Mutations in a nanobody modelled against a Streptomyces response regulator

The target was an OmpR-family two-component response regulator from Streptomyces, possibly a single domain of it.

Target sequence: MLVVGDLALDEENRRARRGGVWIRLTATEFELLRFLMRNPGRVLSKAQILDRVWNYDVSRRVNLVEIYISYVRRKIDTGGEPLIHTRRGAGYVFKPGESVIPAFRSPKADEGPDTD

Starting nanobody, numbered sequentially like the target: QVQLQESGGGTVQPGGSLKLSCSAAPEPGYSVSEMGWFRQAPGQEREFVAGILLGIDRTYYADSVKGRFTISRDNAMNAVYLQMNSVKAEDTAVYYCAAAAWFYRGGSLRRRIYWGQGTQVTVSS

Backbone model:
Amino acid sequence: MLVVGDLALDEENRRARRGGVWIRLTATEFELLRFLMRNPGRVLSKAQILDRVWNYDVSRRVNLVEIYISYVRRKIDTGGEPLIHTRRGAGYVFKPGESVIPAFRSPKADEGPDTD
Amino acid sequence: QVQLQESGGGTVQPGGSLKLSCSAAPEPGYSVSEMGWFRQAPGQEREFVAGILLGIDRTYYADSVKGRFTISRDNAMNAVYLQMNSVKAEDTAVYYCAAAAWFYRGGSLRRRIYWGQGTQVTVSS
Repeated sequence: MLVVGDLALDEENRRARRGGVWIRLTATEFELLRFLMRNPGRVLSKAQILDRVWNYDVSRRVNLVEIYISYVRRKIDTGGEPLIHTRRGAGYVFKPGESVIPAFRSPKADEGPDTD
Repeated sequence: QVQLQESGGGTVQPGGSLKLSCSAAPEPGYSVSEMGWFRQAPGQEREFVAGILLGIDRTYYADSVKGRFTISRDNAMNAVYLQMNSVKAEDTAVYYCAAAAWFYRGGSLRRRIYWGQGTQVTVSS
């Protein structure tokens, strides 16, 4: 199970929940969300998403990615902060509400016991 | 873990040029989102030099190096370069590569910054 805040993705049973409430996803919506959640913090282009989720050889329109991103956002954003962010001209990124952070610009104290 | 290896350090004359390289070797399950360079001169704190947001290749620079240094990456997205031009004595420092990576631990998403061991750059006549 992948967990980001109060969003959880059950990859084995192909379902999601947010804030303790199960969310019904179509197969395509699940694959889109899984792809985003497995590439956290990374900007994914519309072309990368289209290729991975819809297979490149299907006759799909460029705006299909935008439509399904909207569907997934509507379903997962009802209970908390947005987790899917648009980067205009570049694509989409899945992450908690952190941006390019001050810690990258300064020496970093130990982040605690989360080391391997 | 994300292992980082720097190379390309050395001695350069004032006004000269030097190119640093850094490769990242993330273990499976680690997503590198940002890479960059920091430096530390003797008696000073480590300071940010330049960074790049992977995916869209947006670049960021400390004011002290703008117009002189350029950060770039190769198509693999796990290697970055720092082109140092018009170097000055105050650029003398150990340069550290850094990478910010996201990963799942116990199912929960985490973020950590990984550091290389550093490469010495010395600007002297």

All structures and binding outcomes here are predictions, with no experimental measurement behind them.

The first trial introduced V32I, T59A and R111Q, and the modelled interface improved greatly. In CDR1, V32 had only grazed target R42, whereas I32 formed a backbone hydrogen bond to it. Nearby, binder S33 gained contact with target R42, and binder E34 packed against target P102 and hydrogen-bonded to the backbone of target A103. Position 59 in CDR2 made no lasting contact in either form, and Q111 in CDR3, replacing an unengaged arginine, just reached target A103. Binder G107 and L109 lost their backbone bonds to target V3. The gain may have come from better seating of CDR1, but no single mutation could be credited. All three were carried forward as the current lead.

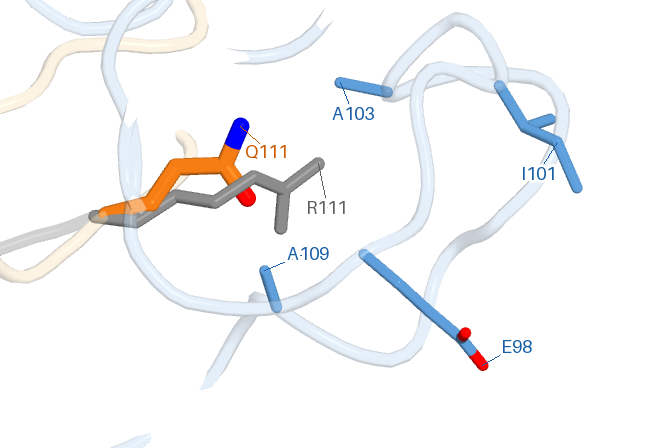
R111Q near target I101, A103 and A109, with the old side chain gray, the new one orange and target residues blue. In every panel, a dashed line is a polar contact in that particular model; a bond that most other predictions lack is treated as absent in the text.

The second trial, L53Y, I56G and A100V, was inferior to the current lead by the score. In CDR2, Y53 turned a marginal contact with target P102 into packing and bonded to the backbone of target V100, while the new CDR3 valine added target A103 to its contact with target F104. However, G56 gave up isoleucine's hydrophobic contact with target V43, binder I32 and S33 lost their hold on target R42, and binder R73 approached that like-charged residue. These costs apparently outweighed the additions.

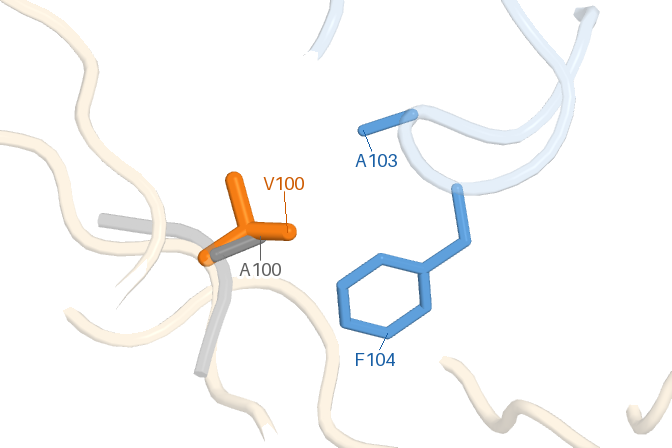
A100V beside target A103 and F104.

Next came M35W, W102R and Y114E, which were computed to be highly unfavorable. No reliable complex emerged, leaving only the old contacts to interpret. In CDR3, W102 had rested on target P40, G41, K95 and P96, a patch suited to a broad ring, where arginine would bring positive charge near a lysine. Y114 had hydrogen-bonded to target D114, which glutamate would tend to repel. M35 in CDR1 had merely brushed target F104.

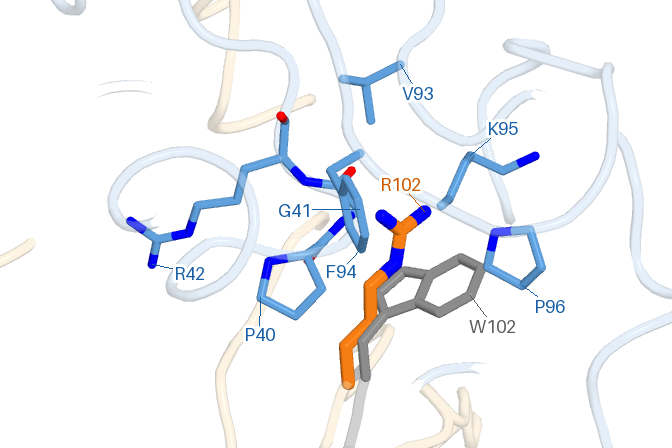
W102R overlaid on the lead's pose, near target P40, G41, K95 and P96.

With S33T and Q111R in the fourth trial, the modelled interface deteriorated severely, and the nanobody could not be placed with confidence. S33 had lain against target G41 and R42, and Q111 had lightly touched target A103. Since the starting design accommodated R111, threonine's extra methyl group was the likelier obstacle, although it was not tested alone.

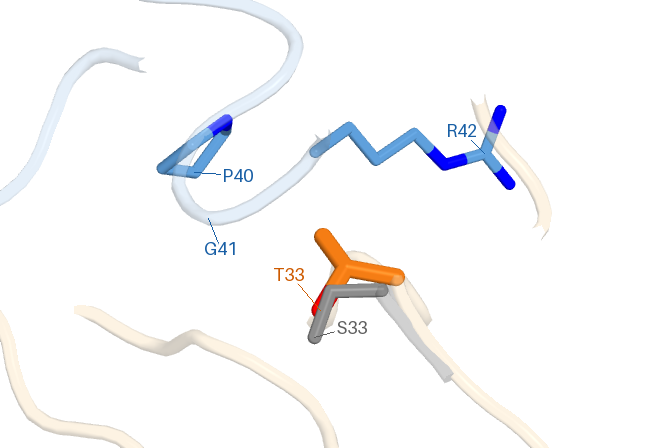
S33T overlaid on the lead's pose, beside target P40, G41 and R42.

The fifth trial combined E34V, W102D and Y114K and was predicted to impair binding greatly. Again there was no dependable pose. E34 had packed along target P102, A103 and F104 and bonded to the A103 backbone, something a valine side chain cannot do. Aspartate removed the ring from position 102. Any attraction between binder K114 and target D114, formerly the tyrosine's partner, did not rescue the combination.

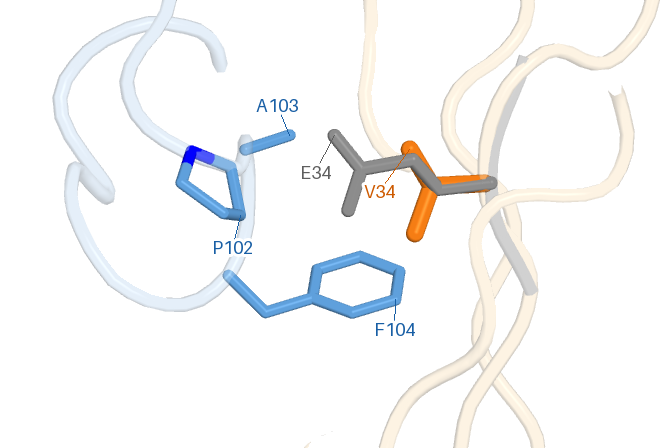
E34V overlaid on the lead's pose, beside target P102, A103 and F104.

G55F, Y60F and W102D, in the sixth trial, were far inferior by the score and left the binding mode unresolved. In CDR2, the backbone of G55 had hydrogen-bonded to target Q48, and Y60 had covered target P102, F104 and R105. Every variant lacking W102 had now lost its pose, with either charge in its place, which suggested a need for the ring, though other mutations always accompanied the change.

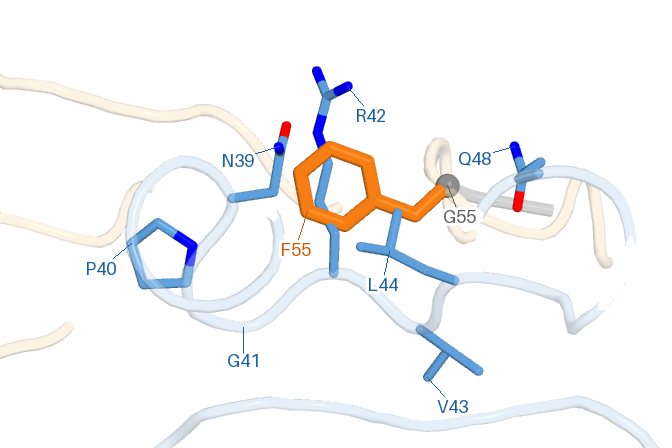
G55F overlaid on the lead's pose, near target R42, V43, L44 and Q48.

The seventh trial paired Y60F with Y104S, and the modelled interface deteriorated sharply. F60 kept target P102 and F104 but lost target R105. Y104 in CDR3 had packed against the hydrophobic target residues L2, V3, V4 and M37, with its hydrogen bond going to the M37 backbone. Serine offered only a bond to the backbone of target G5, and binder Y30 and F103 also let go of target D114. The loss of so much nonpolar packing was probably the larger cost.

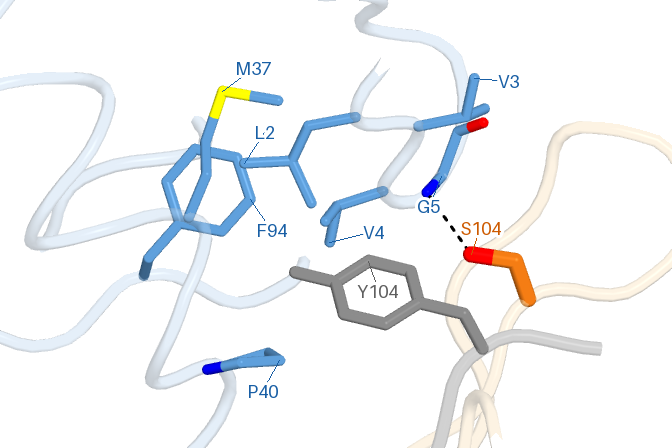
Y104S among target L2, V3, V4, G5 and M37.

In the eighth trial, G55P, S108R and I113T were computed to be strongly unfavorable, yielding no trustworthy complex. Proline restricts the backbone and lacks an amide hydrogen, so it may have disturbed the bond G55 had made to target Q48. In CDR3, S108 had only skimmed target V3 and V4, poor partners for a charge, while I113 had packed against target F104, which a smaller, polar threonine would cover less well.

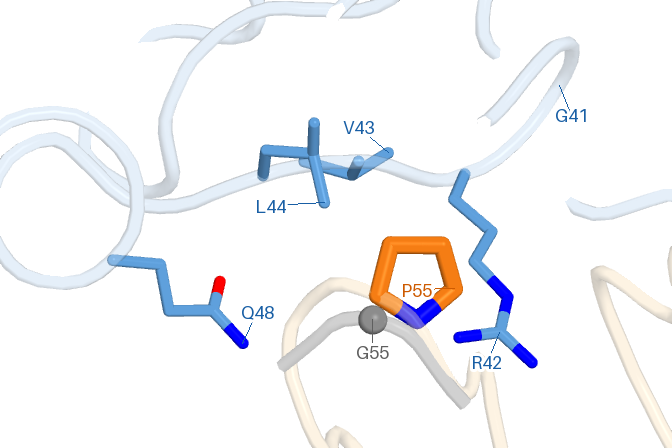
G55P overlaid on the lead's pose, near target V43, L44 and Q48.

The ninth trial made S33Y, G51K and I56V, with binding predicted to be much impaired. No convincing pose was found. Tyrosine may have been too large for serine's place against target G41 and R42. In CDR2, lysine put a long, charged chain where G51 had grazed target F104, and valine shortened the side chain that had reached target V43.

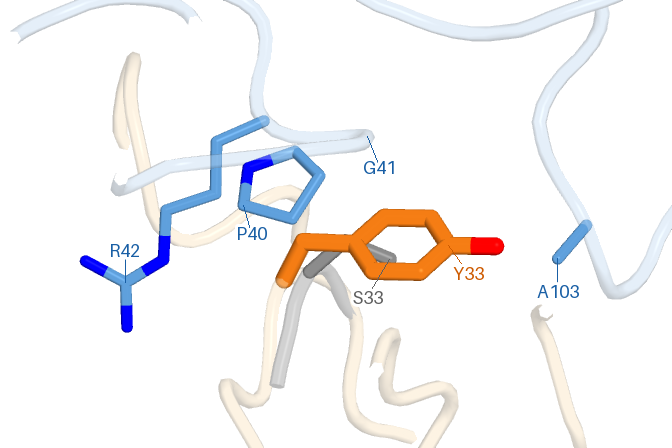
S33Y overlaid on the lead's pose, beside target P40, G41 and R42.

G36L and G107W followed in the tenth trial and proved greatly inferior by the score. The nanobody shifted on the target. In CDR3, G107 had made a backbone bond with target G5, whereas W107 bonded to the V3 backbone and packed against target M1 and V3. In CDR1, L36 lost glycine's faint contact with target F104, and E34 released target P102 and the A103 backbone. New packing at one edge seemed to come at the expense of another.

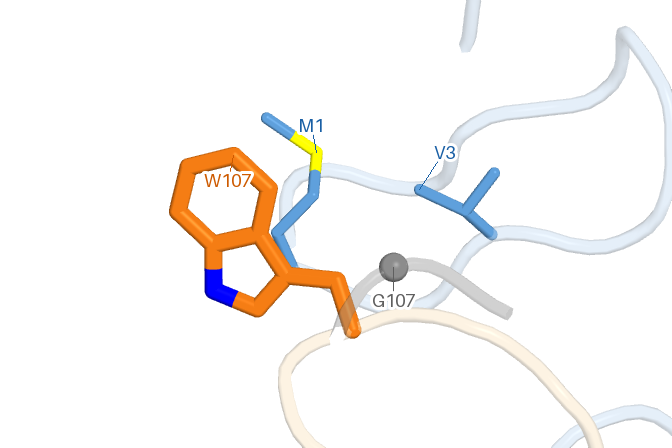
G107W beside target M1 and V3, with the old binder overlaid on the new pose.

The eleventh trial, Y30A, S33G and F103I, was predicted to impair binding substantially. In CDR1, A30 could not make tyrosine's hydrogen bond to target D114, and G33 retained only slight contact with target G41 and R42. In CDR3, I103 lost phenylalanine's packing against target D114, and R105 lost its bond to that residue's backbone. A new salt bridge from binder R112 to target D116 did not compensate. Smaller side chains had apparently loosened the grip around target D114.

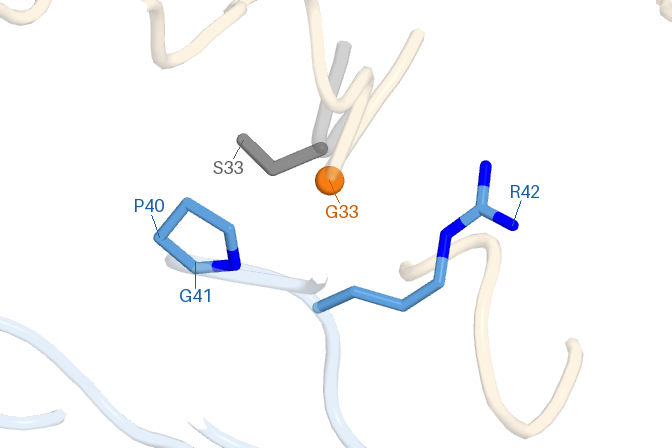
S33G beside target P40, G41 and R42.

After G55A and R58K in the twelfth trial, the modelled interface deteriorated drastically and no pose could be trusted. R58 in CDR2 had only touched the edge of target G89 and A90, and lysine preserved its charge. Suspicion therefore fell on G55, the partner of target Q48. Phenylalanine, proline and alanine there had each accompanied loss of the pose, suggesting limited room or a backbone shape that favored glycine.

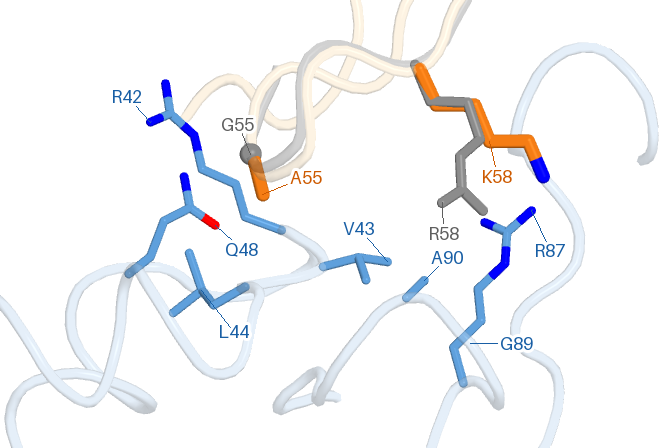
G55A and R58K overlaid on the lead's pose, near target V43, Q48, G89 and A90.

The thirteenth trial tested Y60Q and R105Y, which were computed to be very unfavorable. The pose moved, and Q60 scarcely reached target F104 and R105, where the tyrosine ring had packed. In CDR3, R105 had bonded to the backbone of target D114 and lain against target D116, but tyrosine made no stable contact. Binder I32 and S33 also lost target R42. The likely costs were an aromatic surface and a positive charge suited to this acidic stretch.

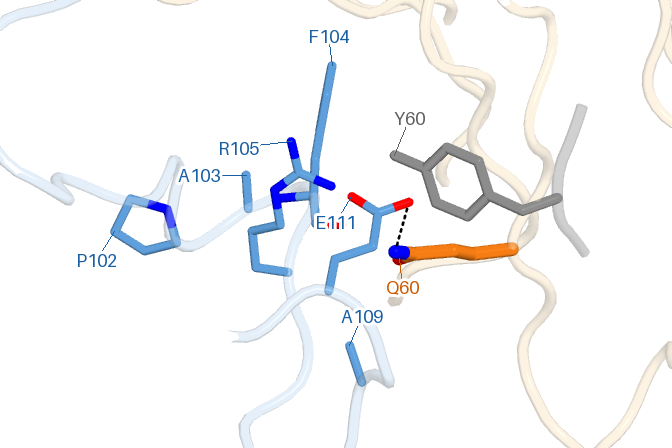
Y60Q near target P102, F104 and R105.

D57G and Q111L, in the fourteenth trial, were predicted to improve binding. L111 packed against target A109, a nonpolar match, where glutamine had only grazed target A103. Position 57 in CDR2 made no lasting contact before or after, so contacts did not explain any contribution from it. Binder R105 exchanged its bond to the backbone of target D114 for a salt bridge with that residue, binder Y104 gained target P40, and binder S33 lost target R42. Both mutations joined the current lead, their separate effects unknown.

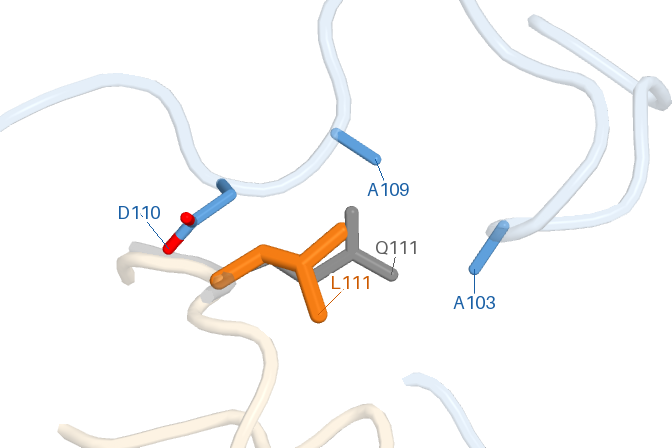
Q111L near target A103, A109 and D110.

The fifteenth trial, S31G, Y60F and S108N, was far inferior by the score, and the complex could not be modelled reliably. S31 in CDR1 had packed against target N39 and P40 and bonded to the P40 backbone. Y60 had packed on target P102, F104 and R105 and bonded to the F104 backbone, while S108 had hardly touched target V3. Removing two hydroxyls may have cost both bonds, though F60 had been compatible with a pose in the seventh trial.

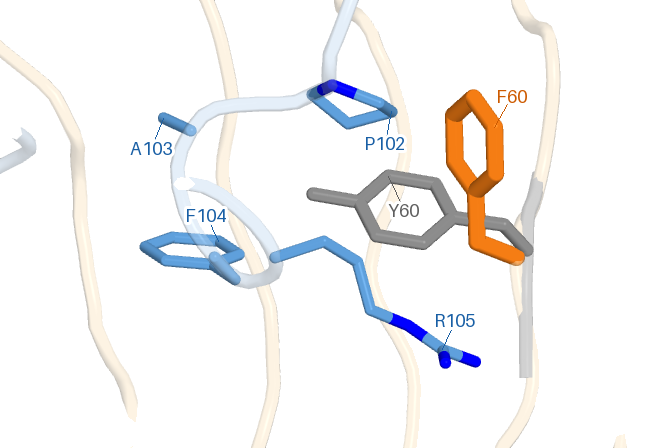
Y60F overlaid on the lead's pose, beside target P102, F104 and R105.

The best design was thus that of the fourteenth trial, carrying V32I, D57G, T59A and R111L relative to the start. It was far superior to the starting nanobody by the score, and its interface was predicted with confidence.

Final sequence: QVQLQESGGGTVQPGGSLKLSCSAAPEPGYSISEMGWFRQAPGQEREFVAGILLGIGRAYYADSVKGRFTISRDNAMNAVYLQMNSVKAEDTAVYYCAAAAWFYRGGSLRLRIYWGQGTQVTVSS

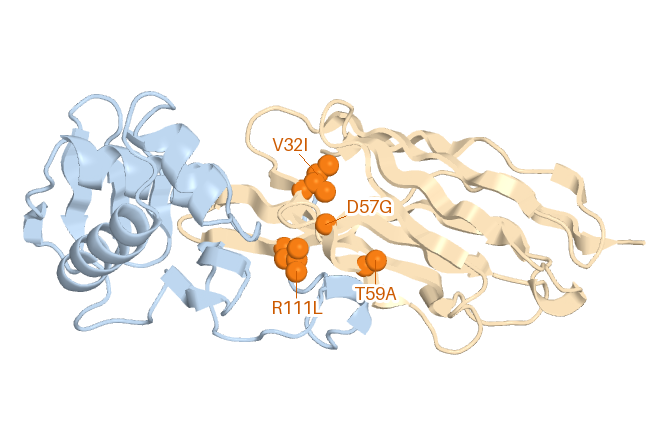
The whole final complex, with the target pale blue, the binder pale orange and side chains that differ from the start as orange spheres.

Although mutations were only tested in groups, the predictions favored a binder with large aromatic residues at three sites: W102 on target P40, G41, K95 and P96, Y104 on target L2, V3, V4 and M37, and Y60 along target P102, F104 and R105. Binder F38, F48, A98, A100 and I113 supplied further nonpolar cover for target F104, while I56 met target V43 and L111 met target A109. Among polar contacts, they favored binder S31 and E34 bonding to the target backbone, and binder R105 and Y114, supported by the F103 ring, engaging target D114. They disfavored combinations that replaced binder S33 or G55, shrank the aromatic side chains, put charge at position 102, or added packing at the cost of CDR1's existing contacts.